Editing a minibinder against a Vibrio exonuclease domain-containing protein

The target, an exonuclease domain-containing protein from Vibrio or possibly one domain of it: MVIIDIEASGLGVNSFPIEIAWKDPNTNEYESFLIDPTSVDYWDDWDHNAACVHGISFEELALNGIHPIEAAQRLNSQLCGSIAYSDGFGTDTMWLSVLYEAVGIEPTFELRCLYTYMVNNKLSVPLFKSQMLSSKTPHRALPDVEKIVESANISLGVLWASHCEWDLGI

The starting design, a 67-residue minibinder: NEKEKRLIAEAEKLLEEYFKEMADYYKKYGGNASWLDQAAIFKKFLRKVEKVSKDLDFPFNYKHFRN

Predicted starting complex, target first:
């Protein structure tokens, strides 16, 4: 299982993903990359207020971002058969769908709500959210993922792998 | 202010409709849920909020929705 976070060009219905990160909280494996939007001509909804928050210029994306095809293929290879959990499930599903629609391939992994995971495992969402508020959100994908993992560890004592293994009866 | 209070009230109502639609979707499809379908449900919610924000001439602040 992994925790995933996505930064985007804005919050509108025409927004597109610009940065993706994930972390496996059990192995500490992680990924982070920018996405170059210039190869998708209808990816043009740039929100200056969002840019002030994440601090990533369109030029930086064009220079340092990977191609959307590479982004989707990398996620498919790295996350095949896994479940990715998001604390912004509504927007993250939208942004991942925008990526996969632009590339024209099918995802190989499941995307689920982190808060639903917490409820199903009898973990306190209010305690987690309170811990998340104890520090500034960096508004960059990998630091945000790391903050989510650490906040769950501190506030809830989550044993991510232990829950999965116990559920399987192994 | 009254525009902000109205926007928050309408957005909360629309958020409840979104959660109901998501719950109905999961009831129908269960373990066969597609996150592409879920993205479409979320986009519907966003379009409604953007319309209310425009009609009230008051910008929407997503701080009220931390999910």
């Amino acid at each position: 299982m992994v925790i995933i976070d996505i930064e985007a060009s804005g919050l509108g219905v025409n927004s597109f993903p610009i940065e993706i990160a994930w972390k496996d909280p059990n192995t500490n494996e992680y990924e982070s990359f920018l996405i170059d939007p210039t190869s998708v001509d209808y990816w043009d909804d740039w929100d200056h207020n969002a840019a002030c928050v994440h601090g990533i210029s369109f030029e930086e994306l064009a220079l340092n971002g990977i191609h959307p095809i590479e982004a989707a293929q990398r996620l498919n290879s790295q996350l095949c058969g896994s479940i990715a959990y998001s604390d912004g499930f509504g927007t993250d599903t939208m942004w991942l769908s925008v990526l996969y629609e632009a590339v024209g391939i099918e995802p190989t992994f499941e995307l689920r709500c982190l808060y639903t995971y917490m409820v199903n495992n009898k973990l306190s969402v209010p305690l987690f959210k309170s811990q998340m508020l104890s520090s500034k959100t960096p508004h960059r994908a990998l630091p945000d993922v790391e903050k989510i993992v650490e906040s769950a560890n501190i506030s809830l004592g989550v044993l991510w792998a232990s829950h999965c293994e116990w559920d399987l009866g192994i | 202010n009254e525009k902000e209070k109205r926007l928050i009230a309408e957005a909360e109502k629309l958020l409840e409709e979104y959660f109901k639609e998501m719950a109905d979707y999961y009831k129908k499809y269960g373990g066969n849920a597609s996150w592409l379908d879920q993205a479409a449900i979320f986009k519907k919610f966003l379009r409604k909020v953007e319309k209310v924000s425009k009609d009230l001439d008051f910008p929407f602040n997503y701080k009220h929705f931390r999910n």

The site centred on a largely helical stretch of the target from F89 to E101, flanked by loops carrying L11 to V13 and P107. The binder met it mainly with its second helix, through W35, Q38, F42, K43 and L46, while Y62 in its third helix lay against target L11. All structures and all shifts in binding described here were computed, and none was checked by experiment. Each variant was built on the working design, the best one so far, and compared with it.

The first variant was A33L/L36D/F42Y/L46Y. Binder A33 and L36 had only grazed target E110 and S97, respectively, while F42 lay on G90, T91 and M94, and L46 on V13 and M94. The set was predicted to be harmless but no gain, and was not kept. In a shifted pose, D36 hydrogen-bonded to target S97 and Y42 to the backbone of L11, while Y46 moved onto L11 and G12. The new bonds may have been offset by the loss of packing at position 46.

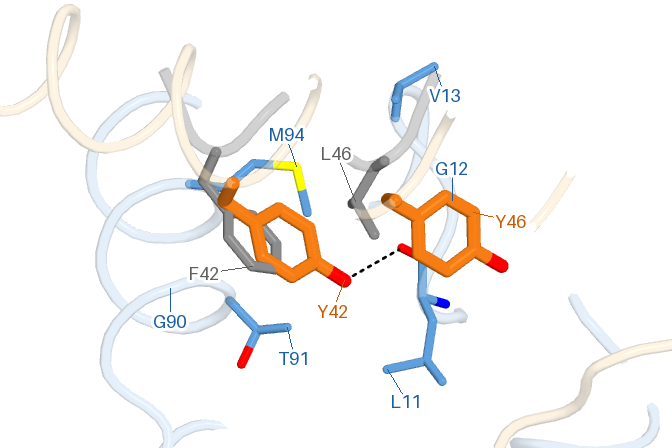
F42Y and L46Y with target L11 to V13, G90, T91 and M94; old side chains are gray, new ones orange and target residues blue. Dashes in these pictures mark polar contacts in a single prediction; the discussion ignores those that don't recur across predictions.

F19K replaced a phenylalanine in the binder's first helix that had no lasting contact with the target. The modelled interface improved, and the edit was carried forward. K19 made no steady contact either, but binder W35 gained target T93 and E110 while losing Y100, and L36 reached P107. The benefit was probably indirect, perhaps a change in how the helices settled.

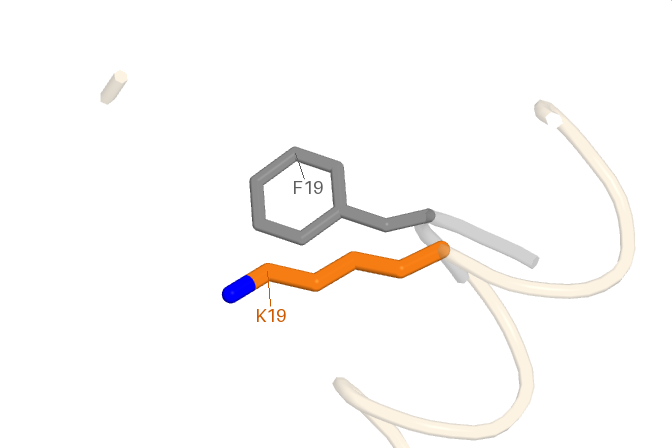
F19K, with no target residue near enough to be drawn.

Y18D changed the neighbouring tyrosine, which only brushed target G90. It was predicted to be harmful and was dropped. D18 had no stable contact, and although binder W35 gained target Y100 and F109, binder E50 lost its hydrogen bond to the backbone of target V13. The ring may have helped support the pose in a way a short, charged side chain could not.

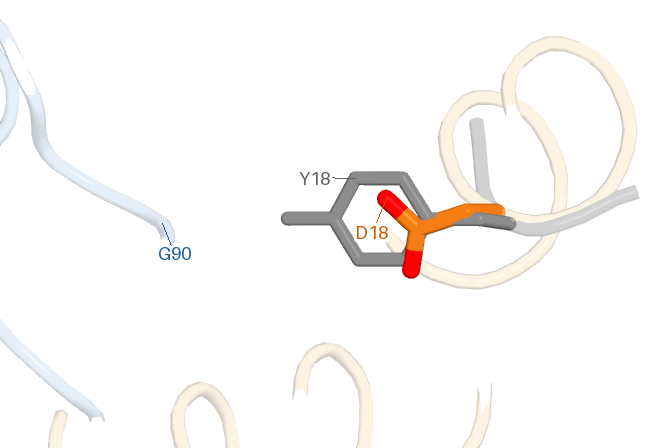
Y18D beside target G90.

F42Y was then tried alone, adding a hydroxyl to the ring that rested on target G90, T91 and M94. This variant was predicted to bind more tightly and became the working design. Y42 kept the same partners, and binder K43 gained target V13. Glycine leaves room for a flat ring to approach the backbone, and the hydroxyl may have suited the polar edge of this patch, though the hydrogen bond to L11 did not reappear.

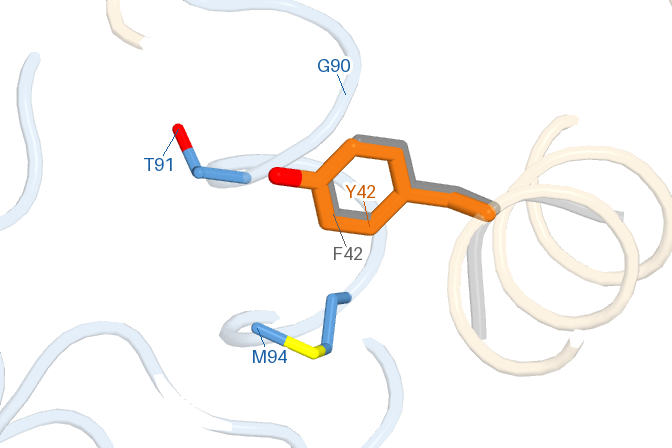
F42Y with target G90, T91 and M94.

In E16K/Y42F/S53N/R66K, binder E16 and S53 had no regular partners, Y42 covered target G90, T91 and M94, and R66 touched L11. The modelled interface deteriorated, so the set was discarded. F42 held the same patch, and K66 moved to target D87 and G88, forming a salt bridge with D87. The result agreed with a preference for tyrosine at 42, although any of the edits could have contributed.

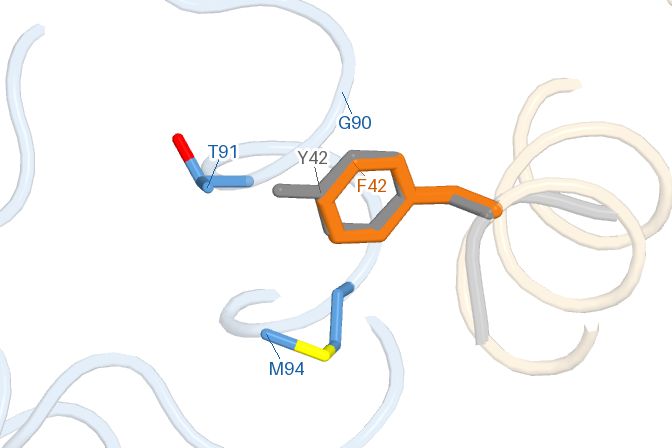
Y42F with target G90, T91 and M94.

W35L/K63D altered both ends of the interface. Binder W35, in the second helix, had spread over target T93, L96, S97, P107, E110 and L111 and hydrogen-bonded to the backbone of F109, whereas K63 hardly met L11. The pair was predicted to be helpful and was adopted. L35 retained T93, L96, S97 and P107, binder L36 moved to target E101, and D63 remained marginal. Leucine may have fitted the heart of this pocket more comfortably than tryptophan, but the charge reversal at 63 could also have mattered.

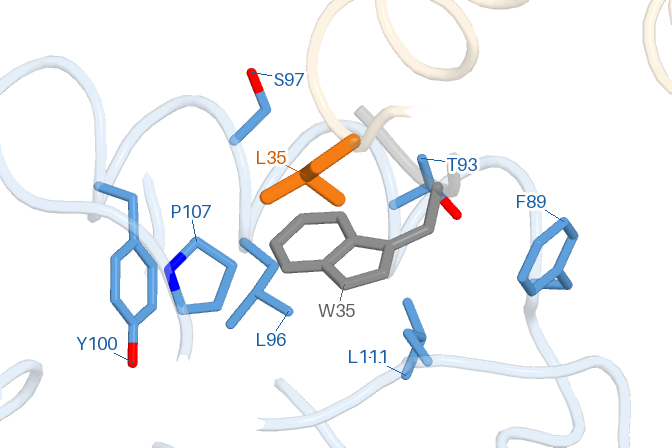
W35L among target residues including T93, L96, S97, Y100 and P107.

Next came Q38K/Y42L/L46V/D63E. Binder Q38 skimmed target F89 and T93, and D63 skimmed L11, while Y42 sat on G90, T91 and M94, and L46 on G12, V13 and M94. The variant was predicted to bind far more weakly and was set aside. It had no reliable pose from which to read contacts. Shrinking both of the side chains that shared target M94 was a plausible cause, though not an isolated one.

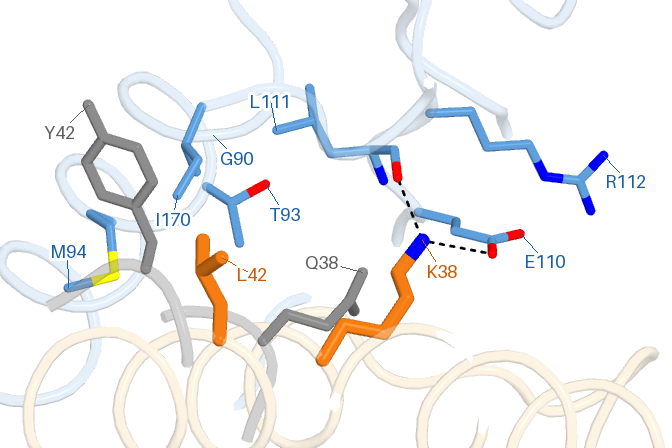
Y42L and Q38K with target residues including G90, T93, M94 and E110.

L46F put a ring in place of the leucine that spanned target G12, V13 and M94. The modelled interface deteriorated sharply, and leucine stayed. F46 touched L11, G12 and V13 but not M94, and target V13 lost both its contact with binder R47 and its hydrogen bond with E50. Like the earlier tyrosine, the ring turned toward the loop, suggesting that leucine was better shaped to bridge loop and helix.

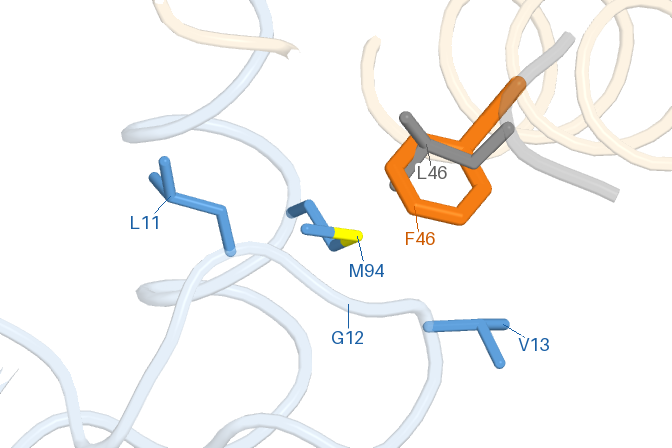
L46F with target L11, G12, V13 and M94.

L35Y changed the leucine seated among target T93, L96, S97 and P107. It was predicted to be very harmful and was rejected. Y35 hydrogen-bonded to the backbone of target F109 and L111 but left T93 and S97. Binder A39 also lost T93, and R47 and E50 lost their hold on V13. Reaching for those backbone groups seemed to unseat the rest of the helix.

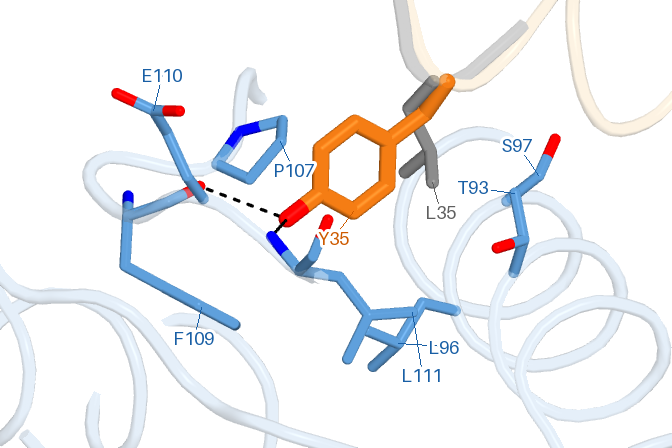
L35Y with target T93, L96, S97, P107 and F109 to L111.

Y18S/G31A/L46I/Y62H involved binder Y18, which grazed target G90; G31, a loop residue without contacts; L46, on G12, V13 and M94; and Y62, on L11 and G12. Predicted binding was much weaker, and none of the edits was retained. I46 no longer reached M94, H62 kept only L11, and the bond from binder E50 to target V13 disappeared. Isoleucine branches closer to the backbone than leucine, which may have shortened its reach, but the other edits could share the blame.

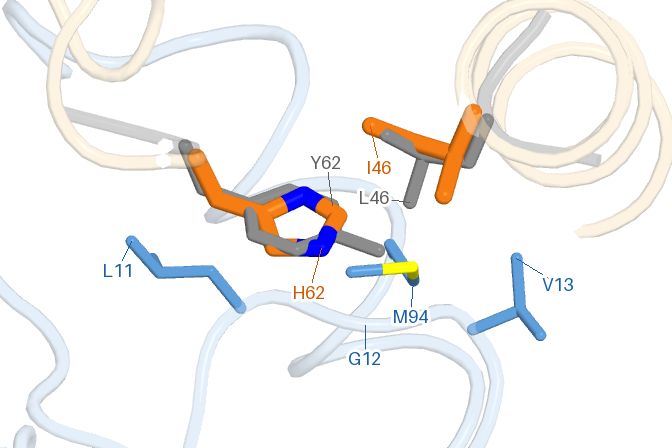
L46I and Y62H with target L11, G12, V13 and M94.

Y42H/E50L replaced the binder's tyrosine over target G90, T91 and M94 and the glutamate bonded to the backbone of V13. The pair was predicted to be severely harmful and was abandoned. No trustworthy pose emerged. Histidine offers a smaller, more polar ring, and a leucine side chain cannot form hydrogen bonds, so either edit might have been responsible.

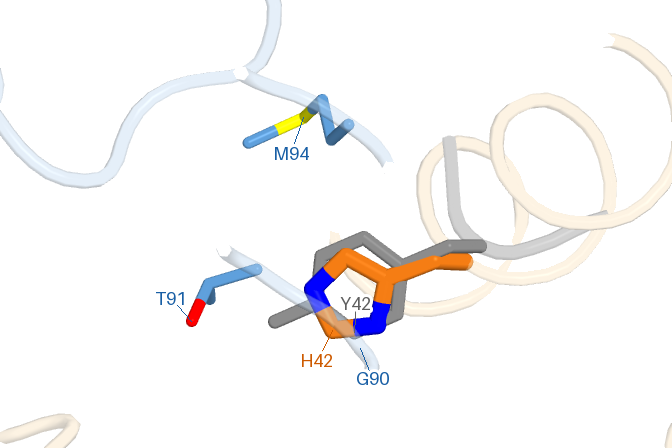
Y42H with target G90, T91 and M94.

L35Q exchanged the leucine on target T93, L96, S97 and P107 for a polar residue of similar size. The variant was predicted to bind far more weakly, leaving the working design unchanged. Q35 made only glancing contact with T93, L96, P107, F109 and L111. An amide is costly to strip of water and was probably a poor match for this largely nonpolar pocket.

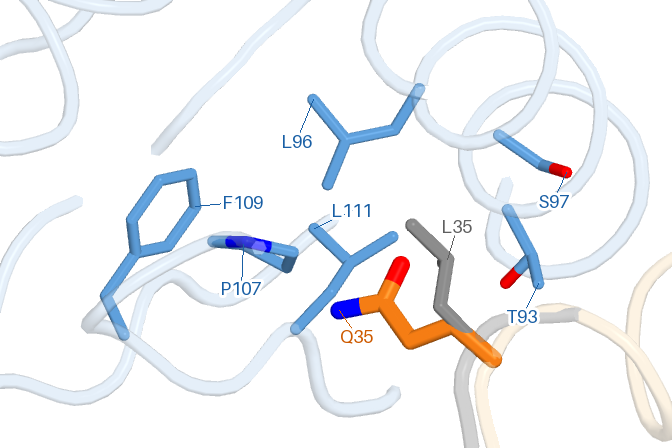
L35Q with target T93, L96, S97, P107, F109 and L111.

N1S/I8E/L15Y/V52S changed the binder's first residue, two positions in its first helix and one in its second, none in steady contact with the target. The modelled interface improved, and all four edits were kept. The new residues made no lasting contacts either, so the contacts did not explain the gain. More polar side chains may have suited the binder's own fold or surface.

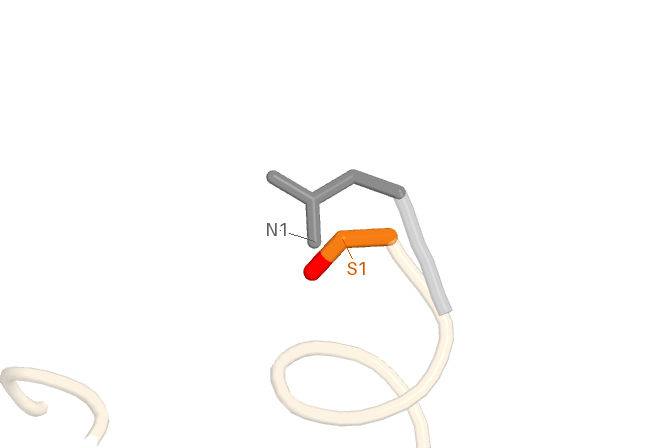
N1S, with no target residue within drawing range.

Q38V replaced a second-helix glutamine that lightly touched target F89 and T93. It was predicted to be harmful and was not taken up. V38 packed more firmly on both, but binder Y18, K19 and M22 lost the contacts they had by then with target I170, at the C-terminus. A local gain apparently came at the expense of the first helix, and valine is also a poorer helix former than glutamine.

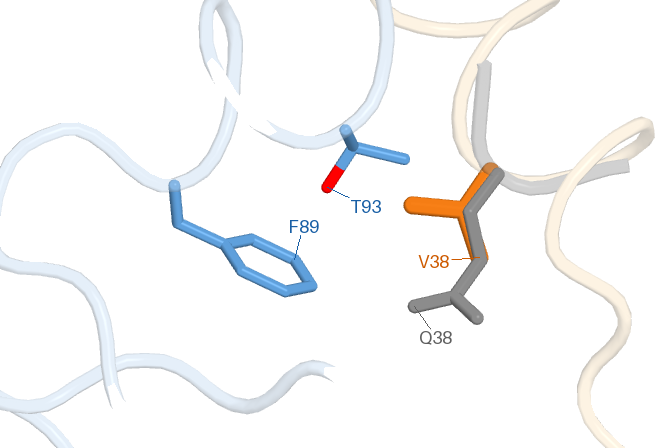
Q38V with target F89 and T93.

In Y26V/L35I/L46G/Y62M, binder Y26 had rested on target L168 and G169; L35 on T93, L96, S97, Y100 and P107; L46 on G12, V13 and M94; and Y62 on L11 and G12. The modelled interface deteriorated greatly, and the set was discarded. V26 lost contact, I35 slid toward target F109 and L111, and G46 and M62 scarcely reached the loop. A new hydrogen bond from binder K43 to target S97 evidently could not repay so much lost packing.

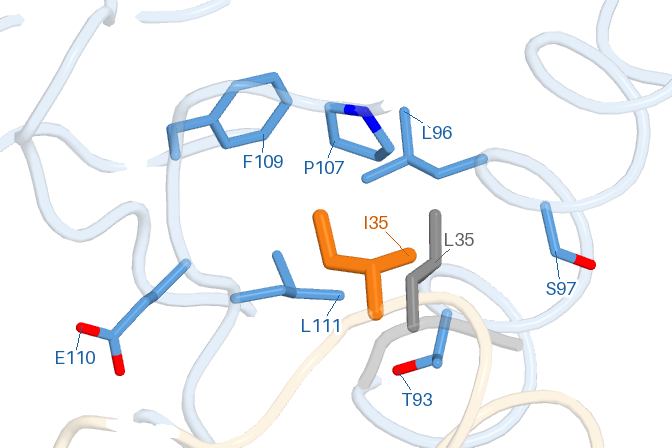
L35I with target T93, L96, S97, P107 and F109 to L111.

Y26F/R66T removed the hydroxyl from the binder's tyrosine on target L168 and G169 and shortened an arginine that just reached L11. The variant was predicted to bind much more weakly and was dropped. F26 moved to target F89, and T66 had no steady partner. Binder K19 lost target I170, and K43 and R47 lost V13. The hydroxyl may have helped keep the ring by the target's tail, but its effect could not be separated from that of R66T.

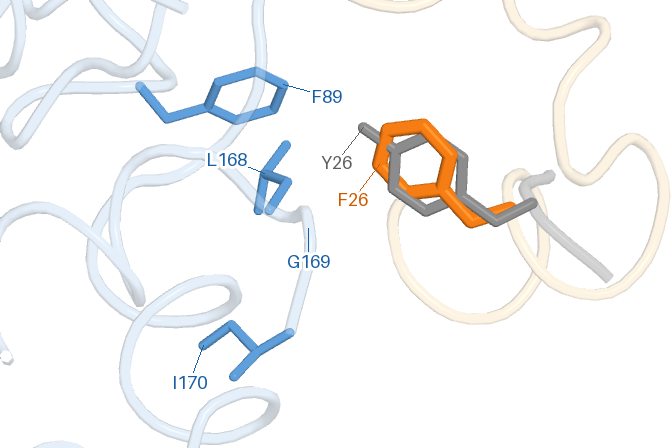
Y26F with target F89, L168, G169 and I170.

The best design overall carried N1S/I8E/L15Y/F19K/W35L/F42Y/V52S/K63D. It had a confidently modelled interface and was predicted to bind far more tightly than the starting design.

Its sequence: SEKEKRLEAEAEKLYEEYKKEMADYYKKYGGNASLLDQAAIYKKFLRKVEKSSKDLDFPFNYDHFRN

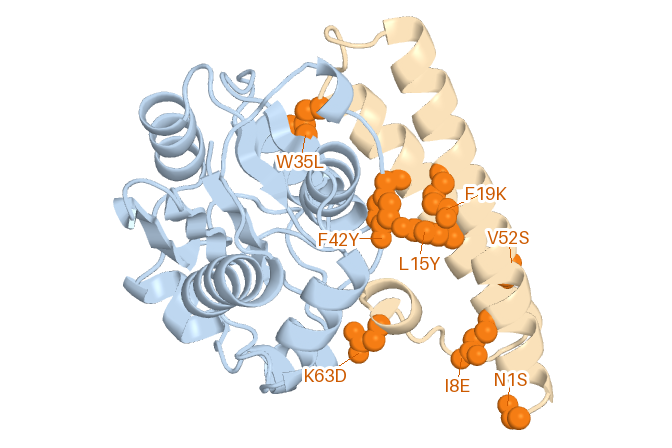
The final complex, with the target pale blue, the binder pale orange and the side chains that differ from the start as orange spheres.

For this target, the predictions favored a binder whose second helix carried three well-fitted side chains: leucine at 35 in the pocket of target T93, L96, S97, Y100 and P107; tyrosine at 42 over G90, T91 and M94; and leucine at 46 bridging G12, V13 and M94. Around them, they favored a polar partner for the backbone of target V13, supplied by binder E50, with R47 alongside and K43 forming a salt bridge to target E101. Binder Y62 covered target L11 and G12, while Y18, K19, M22 and Y26 held the tail from L168 to I170, although these supporting positions were less cleanly tested.

The predictions disfavored tyrosine or glutamine at binder position 35, phenylalanine at 46, valine at 38 and aspartate at 18. Smaller residues at 42 and 46 also fared badly, though only in combination with other edits. Above all, they argued against adding a local hydrogen bond or contact at the cost of the binder's hold on target V13, M94 or the C-terminal tail.